Mutations in a nanobody designed against excinuclease ABC subunit C

The target is excinuclease ABC subunit C from Cytophagales, possibly a single domain of it: MDTFTVYILYSPTIDKFYIGYTSNIEQRLHFHNDSDKNKIWTKRGQPWEVFFTIQGLHKSQALKIEKYIKRMKSKKHIQELPNNPKSVEELKVKFR

The starting nanobody, numbered sequentially along the chain, is: QVQLQESGGGLVMTGGSLRLSCAVSGRTVKIYAMAWFRQAPGKEREFVSGMGLSPKFTYSADSVKDRFTISRDKTKNTVYLQMNSLKPEDTAVYYCAADTKGTGSTKVYEETYNYWGQGTQVTVSS

Computed backbone of the complex, before any changes:
Amino acid sequence: MDTFTVYILYSPTIDKFYIGYTSNIEQRLHFHNDSDKNKIWTKRGQPWEVFFTIQGLHKSQALKIEKYIKRMKSKKHIQELPNNPKSVEELKVKFR
Amino acid sequence: QVQLQESGGGLVMTGGSLRLSCAVSGRTVKIYAMAWFRQAPGKEREFVSGMGLSPKFTYSADSVKDRFTISRDKTKNTVYLQMNSLKPEDTAVYYCAADTKGTGSTKVYEETYNYWGQGTQVTVSS
């Protein structure tokens, strides 16, 4: 159980990011795009697309990184993650 | 399968401009990201500029950020690299690359991209 992923989805429909973590990204993406169980804005944002992932994490590490990214509440910071591998490595170290 | 064909390379003077094109062909495979890489003689191939599914999100190496612009023409299934204010240091073979895996990997890494063009030579003379 050592392979958790922090994932960031983007909705072009509502121009918003969604941040979560999972041990199965493919199943989780399918759930976000085909499920009526989400009563919040995530249903309005379908279809969701994978924007960025941080893979190979322990569960607690993934949880802490997910919370950190959510707390930043910065579209600019999120947008820059795919082009900033040093920041990603720093997060992995910070929350090991 | 995805096939990528670069064009638009050539010889240009310092301070000049070029626009590279990457024609994308193939069947039914979704492309999650496109990028340009370059390789100068005797150097490792390096990331130049890239974009994801949305043209809103583009990324560029610091050395070219203010001079090179990546863009896409959906109707022609073509990705471009507009290169302005060219310097001799920009001399390299430029490669177009595509990510069809969609894992959300960091865009600057070669291993993110699983399809590659053959490259086009850009030479910037003094």
């Amino acid at each position: 159980m050592d392979t958790f992923t922090v994932y960031i989805l983007y909705s072009p429909t509502i121009d918003k990011f969604y941040i979560g973590y999972t041990s199965n990204i493919e199943q989780r993406l399918h759930f976000h795009n085909d499920s009526d169980k989400n009563k919040i804005w995530t249903k309005r944002g379908q279809p969701w697309e994978v924007f960025f992932t941080i893979q190979g994490l322990h569960k607690s590490q993934a949880l802490k990184i997910e919370k950190y990214i959510k707390r930043m509440k910065s579209k600019k910071h999120i947008q820059e993650l795919p082009n900033n591998p040093k920041s990603v490595e720093e997060l992995k170290v910070k929350f090991r | 399968q995805v096939q990528l064909q670069e064009s638009g390379g050539g010889l240009v003077m310092t301070g000049g401009s070029l626009r590279l094109s990457c024609a994308v062909s193939g069947r039914t495979v979704k492309i999650y990201a496109m990028a340009w890489f370059r390789q100068a003689p005797g150097k490792e191939r390096e990331f130049v500029s890239g974009m994801g599914l949305s043209p809103k999100f583009t990324y560029s190496a610091d050395s070219v950020k203010d001079r090179f612009t990546i863009s896409r023409d959906k109707t022609k299934n073509t990705v471009y690299l507009q290169m302005n204010s060219l310097k001799p240091e920009d001399t390299a073979v430029y490669y177009c690359a595509a990510d069809t895996k969609g894992t959300g990997s960091t865009k600057v890494y070669e291993e993110t991209y699983n399809y590659w063009g053959q490259g086009t030579q850009v030479t910037v003379s003094s």

All structures and binding effects here are model predictions, and experiments might show something different.

Candidate 1 introduces Y59F into the template, the best design so far, which at this point is the starting nanobody. Tyr59, in the binder's CDR2, rests against target Pro82 and Asn83. The mutation is predicted to be damaging, and no reliable binding pose emerges. Only a hydroxyl is removed, and the original contacts do not explain why that matters.

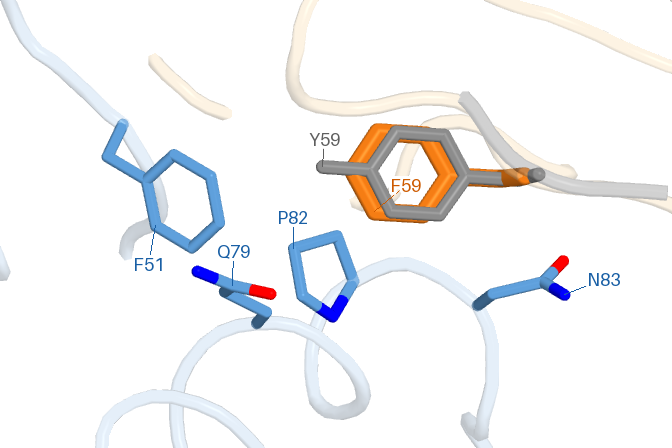
Y59F near target Pro82 and Asn83, with the old side chain gray, the new one orange and target residues blue. Throughout, dashed lines are the polar contacts of just the one model drawn; only those that persist from model to model count as bonds in the text.

Candidate 2 combines L53T + F57Q + Y59Q in CDR2. Leu53 touches target Glu49, Phe57 lies against Tyr10, Phe17, Phe51 and Gln79, and Tyr59 meets Pro82 and Asn83. The set is predicted to be severely damaging, leaving the pose uncertain. Polar replacements probably cover this largely nonpolar surface poorly, although no single mutation can be blamed.

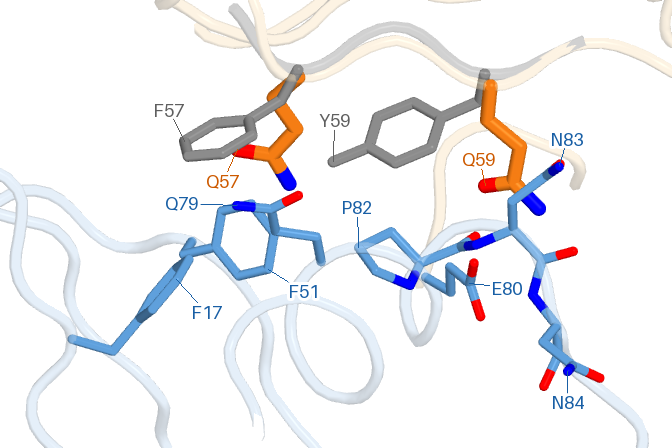
F57Q and Y59Q laid onto the template's pose, near target Phe17, Phe51, Gln79, Pro82 and Asn83.

Candidate 3, Y59E, puts a carboxylate in place of the ring beside target Pro82 and Asn83. This is predicted to be highly damaging, and the nanobody cannot be placed with confidence. A negative charge may be unwelcome next to the nonpolar proline and near target Glu80.

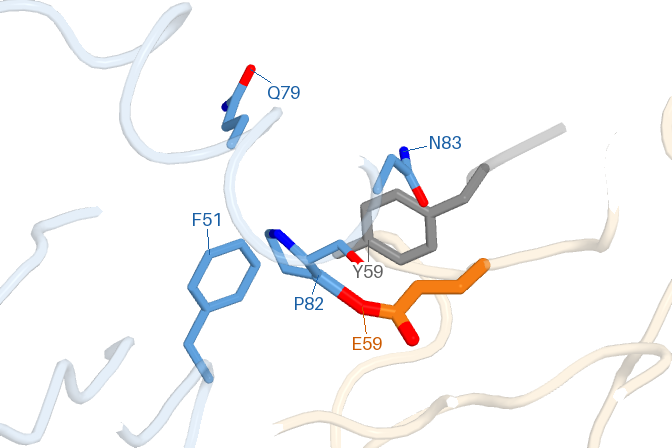
Y59E near target Phe51, Gln79, Pro82 and Asn83.

Candidate 4 carries T106V in CDR3, where Thr106 leans on target Pro85. The prediction is of a strongly damaging effect, with no dependable pose. Valine gives up threonine's polarity without offering more reach, but the contacts do not account for so large a loss.

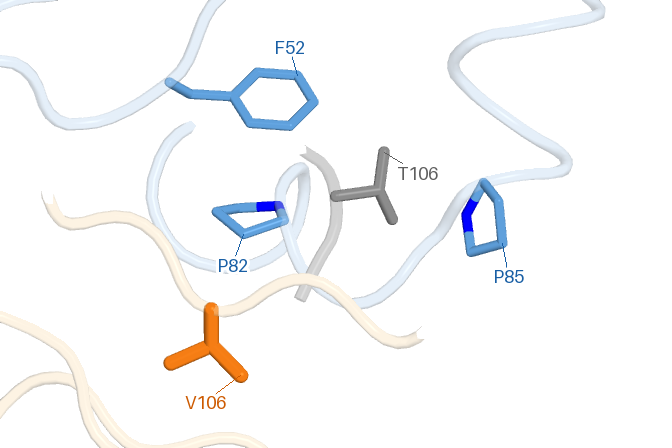
T106V laid onto the template's pose, near target Phe52, Pro82 and Pro85.

Candidate 5 is S54L + Y59L + S105E. Ser54 only grazes target Tyr10, Tyr59 contacts Pro82 and Asn83, and Ser105 brushes Phe52 and Thr53. Together they are predicted to be tolerated, and the template stays. Leu54 packs against target Tyr10, Glu49 and Phe51, Leu59 keeps the tyrosine's partners, and Glu105 touches Phe52 and hydrogen-bonds to Thr53. However, binder Thr103 and Gly104 lose hydrogen bonds to target Thr53, and Thr106 leaves Pro85, so gains and losses may cancel.

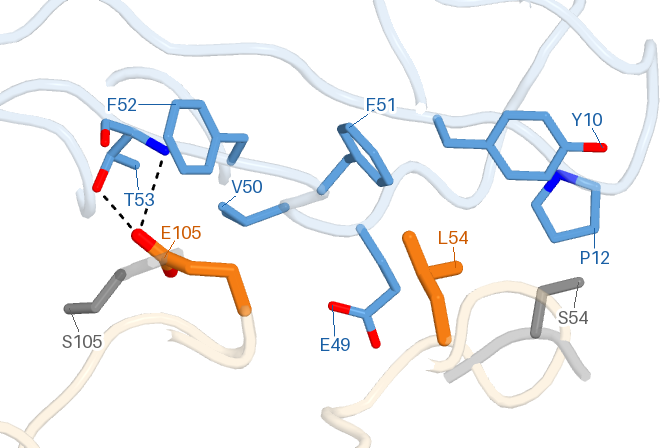
S54L and S105E with target Tyr10, Glu49, Phe51, Phe52 and Thr53.

In candidate 6, F57V + Y59A + S105Y alters the ring on target Tyr10, Phe17, Phe51 and Gln79, the ring on Pro82 and Asn83, and the serine skimming Phe52 and Thr53. The combination is predicted to be very damaging and yields no trustworthy pose. Shrinking both CDR2 aromatics plausibly removes too much packing, though Tyr105 could also contribute.

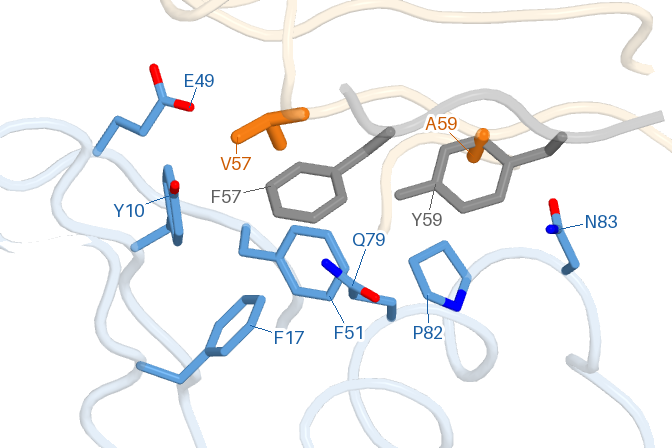
F57V and Y59A near target Tyr10, Phe17, Phe51, Gln79, Pro82 and Asn83.

Candidate 7, F57W, enlarges the ring lying against target Tyr10, Phe17, Phe51 and Gln79. It is predicted to be damaging, and its pose is unresolved. The indole may be too bulky for the space that phenylalanine occupies.

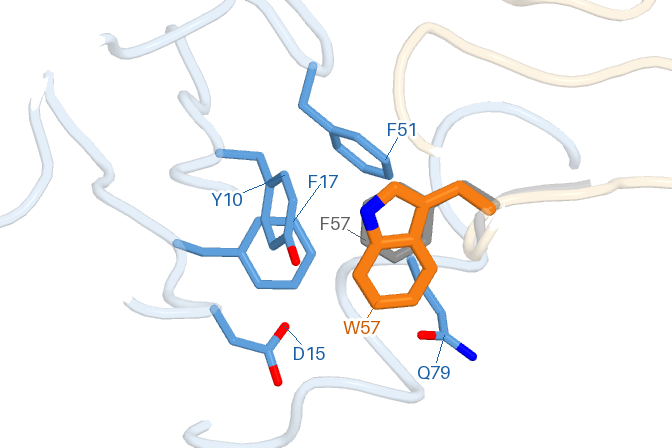
F57W near target Tyr10, Phe17, Phe51 and Gln79.

Candidate 8 pairs T103S + T106Y in CDR3. The backbone of Thr103 hydrogen-bonds to target Thr53 and Gln55, while Thr106 touches Pro85. The pair is predicted to be advantageous and becomes the template. Ser103 keeps only the bond to Thr53, whereas Tyr106 spreads across target Phe52, Pro82, Pro85 and Val88. A broad ring suits this nonpolar patch and is a plausible source of the gain, though the mutations are not tried separately.

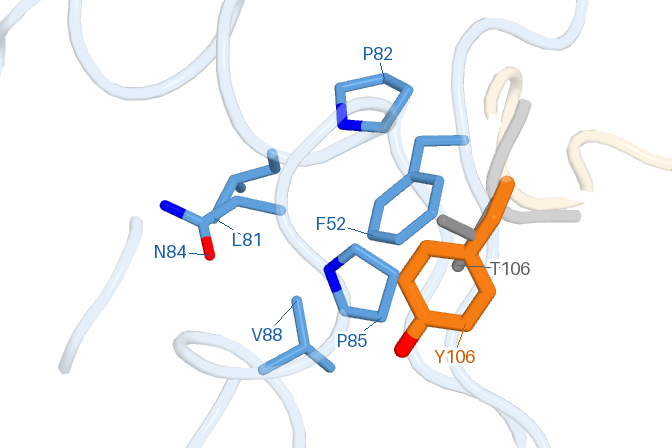
T106Y with target Phe52, Pro82, Pro85 and Val88.

Candidate 9 introduces G52R at a CDR2 position that has no lasting contact with the target. The mutation is predicted to be advantageous and is carried forward. Arg52 lies against target Phe51 and hydrogen-bonds to its backbone. The pose shifts, bringing binder Pro55 onto target Tyr10 and Phe51, while Leu53 leaves Glu49, Phe57 leaves Tyr10, and Lys56 loses its salt bridge to Asp15. Arginine's length and hydrogen-bond donors probably let it anchor the loop to the target strand.

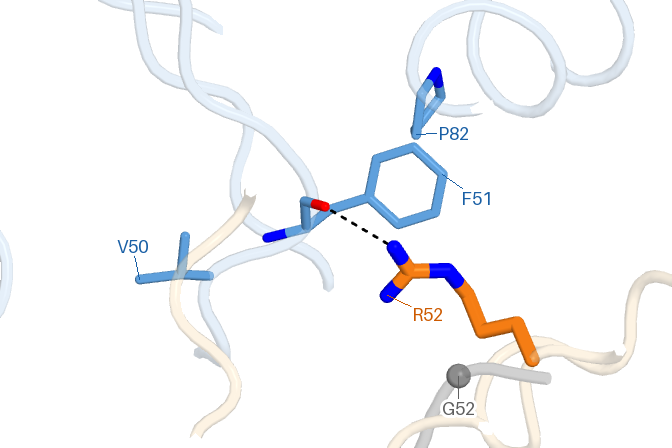
G52R with target Val50, Phe51 and Pro82.

Candidate 10 is P55Y + G104A. Pro55 now sits against target Tyr10, Phe17 and Phe51, and Gly104 hydrogen-bonds through its backbone to Thr53. A severely damaging effect is predicted. Tyr55 retains Tyr10 and Phe51 but trades Phe17 for Gln79, while Ala104 keeps the backbone pairing and presses on Val50, Phe52 and Thr53. Losing proline's rigidity or crowding the glycine site could each be responsible.

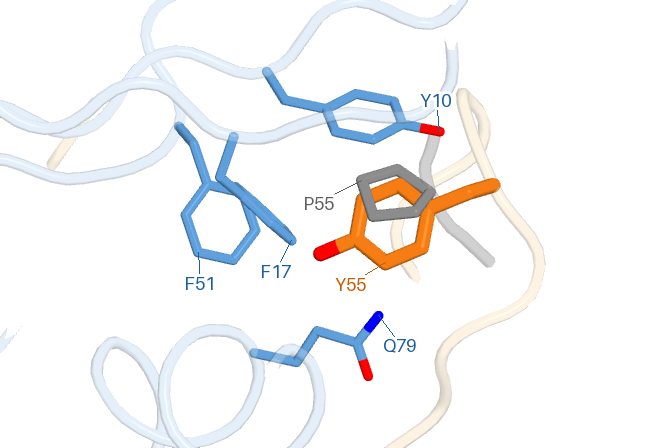
P55Y with target Tyr10, Phe17, Phe51 and Gln79.

Candidate 11 brings together Y59H + K107W + E110P. Tyr59 touches target Asn83, Lys107 forms a backbone hydrogen bond with Pro82, and Glu110 has no consistent partner. This set is predicted to be advantageous and becomes the template. His59 stays on Asn83, and Trp107 preserves the backbone bond while packing against target Phe51 and Pro82. Binder Arg52 gains a hydrogen bond to the backbone of target Val50. The indole may cover nonpolar surface that lysine leaves open, and Pro110, still off the interface, may stiffen CDR3, but their shares cannot be separated.

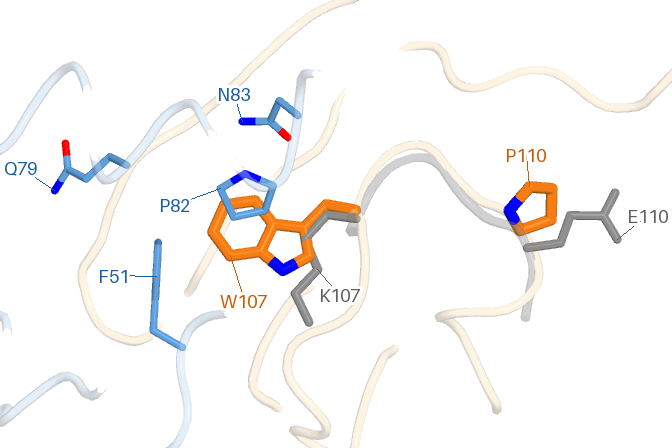
K107W and E110P, with target Phe51, Gln79, Pro82 and Asn83.

Candidate 12, G104H, adds a side chain where the binder's backbone pairs with that of target Thr53. On its own, it is predicted to be highly damaging. His104 maintains the pairing and touches Val50 and Thr53, but binder Arg52 loses its bond to target Val50. Together with the alanine candidate, this suggests that the close approach of the backbones, or the loop's shape, calls for glycine.

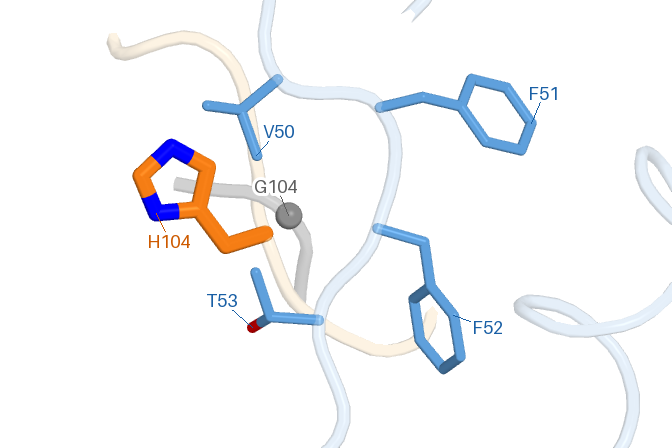
G104H with target Val50, Phe51, Phe52 and Thr53.

Candidate 13 carries Y32Q + F57I. Tyr32, in CDR1, rests on target Glu49, and Phe57 on Phe51 and Gln79. The pair is predicted to be tolerated, without displacing the template. Gln32 scarcely reaches Glu49, while Ile57 keeps the phenylalanine's partners. In this pose, a sizeable aliphatic side chain seems sufficient at position 57, and the CDR1 ring appears dispensable.

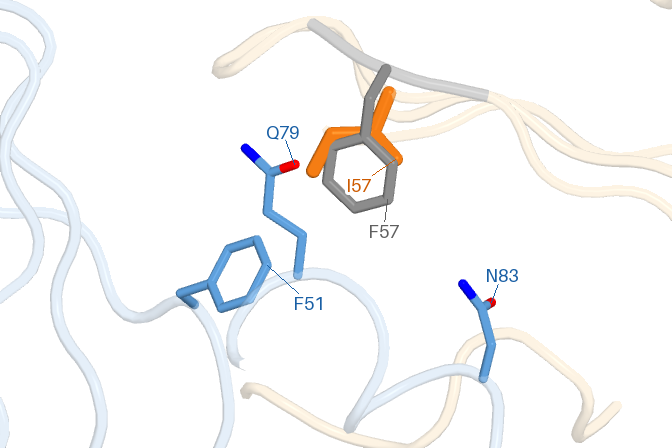
F57I with target Phe51, Gln79 and Asn83.

Candidate 14, Y106F, removes the hydroxyl from the ring covering target Phe52, Pro82, Pro85 and Val88. The prediction is neutral, so the mutation is tolerated but not retained. Phe106 holds the same patch and also touches Asn84, although binder Ser54 loses its hydrogen bond to target Glu49. The ring, more than its hydroxyl, appears to be what this patch needs.

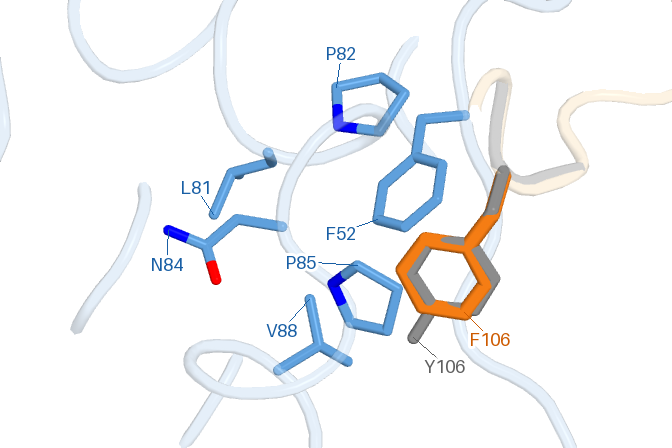
Y106F with target Phe52, Pro82, Asn84, Pro85 and Val88.

Candidate 15 makes S54A at the serine that hydrogen-bonds to target Glu49. This is predicted to be tolerated, and the template is unchanged. Ala54 only brushes Tyr10 and Glu49. The lost bond probably contributes little, perhaps because water can satisfy the same groups.

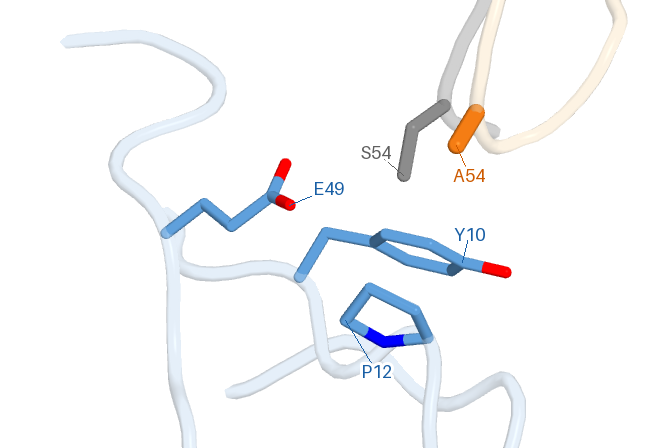
S54A near target Tyr10, Pro12 and Glu49.

Candidate 16 combines P55V + H59R. Pro55 contacts target Tyr10, Phe17 and Phe51, and His59 contacts Asn83. The combination is predicted to be damaging. Arg59 keeps Asn83 and adds a salt bridge to target Glu80, but Val55 holds only Tyr10, and binder Phe57 and Trp107 also come away from target Phe51. The lost packing around Phe51 likely outweighs the new charge pair, though neither mutation is isolated.

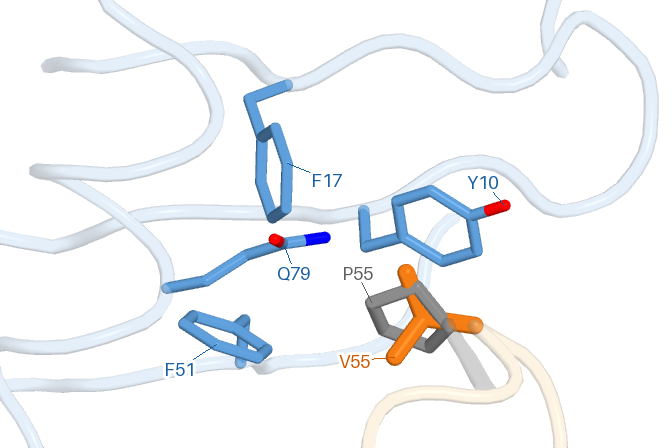
P55V with target Tyr10, Phe17, Phe51 and Gln79.

Candidate 17 is S54I + G102I + W107M. Ser54 bonds to target Glu49, Gly102 grazes Val50, and Trp107 packs against Phe51 and Pro82. These mutations are jointly predicted to be damaging. Ile54 meets target Tyr10 and Pro12, and Ile102 meets Val50, while Met107 keeps only the backbone bond to Pro82. Binder Arg52 switches its hydrogen bond from target Val50 to Phe51. Loss of the indole's packing is a plausible cause, but either isoleucine could also distort its loop.

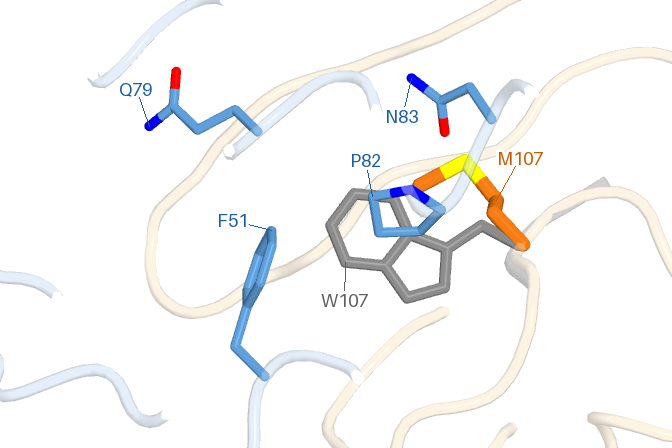
W107M with target Phe51, Gln79, Pro82 and Asn83.

Candidate 18, S105A, alters a serine in marginal contact with target Phe52 and Pro82. It is predicted to be tolerated and is not adopted. Ala105 remains just as peripheral, suggesting that the hydroxyl does little. Binder Trp107 loses contact with target Phe51, so that contact alone does not seem decisive.

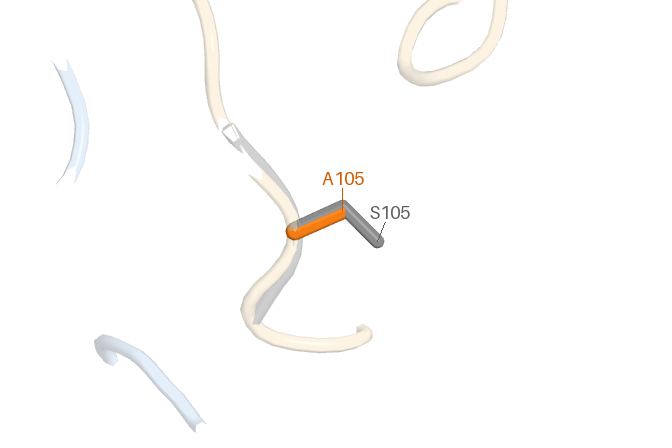
S105A, with no target residue close enough to be drawn.

The best design overall is candidate 11, which carries G52R + Y59H + T103S + T106Y + K107W + E110P. It is predicted to be strongly advantageous relative to the start, although confidence in its modelled interface is only moderate. Its sequence is: QVQLQESGGGLVMTGGSLRLSCAVSGRTVKIYAMAWFRQAPGKEREFVSGMRLSPKFTHSADSVKDRFTISRDKTKNTVYLQMNSLKPEDTAVYYCAADTKGSGSYWVYPETYNYWGQGTQVTVSS

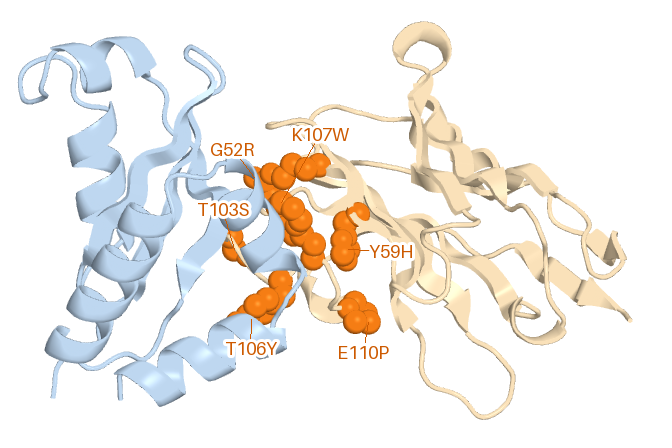
The final complex, with the target pale blue, the binder pale orange and side chains that differ from the start as orange spheres.

The predictions favor a binder that covers two neighboring nonpolar patches and hydrogen-bonds to the backbone of the target strand from Val50 to Thr53. On the patch formed by target Phe52, Pro82, Pro85 and Val88, they favor an aromatic ring at binder position 106, either tyrosine or phenylalanine, with Val108 and Tyr109 also resting on Pro85. Around target Phe51, they favor compact, rigid Pro55 and a medium-sized hydrophobe, phenylalanine or isoleucine, at position 57. Trp107 links the patches, and His59 meets target Asn83, though support for both comes from combined mutations.

Along the strand, the preferred binder residues are Arg52, which reaches the target backbone, and Gly104, which pairs with Thr53. Binder Lys30 forms a salt bridge with target Glu49 but is untested, while positions 32, 54 and 105 appear more permissive.

The predictions disfavor a side chain at binder position 104 and, in the starting pose, tryptophan at 57, glutamate or phenylalanine at 59 and valine at 106. Candidates that replace Pro55 or strip both CDR2 rings also fare poorly. Extra contacts, even a salt bridge, bring no assured predicted gain when existing packing or backbone bonds are disturbed.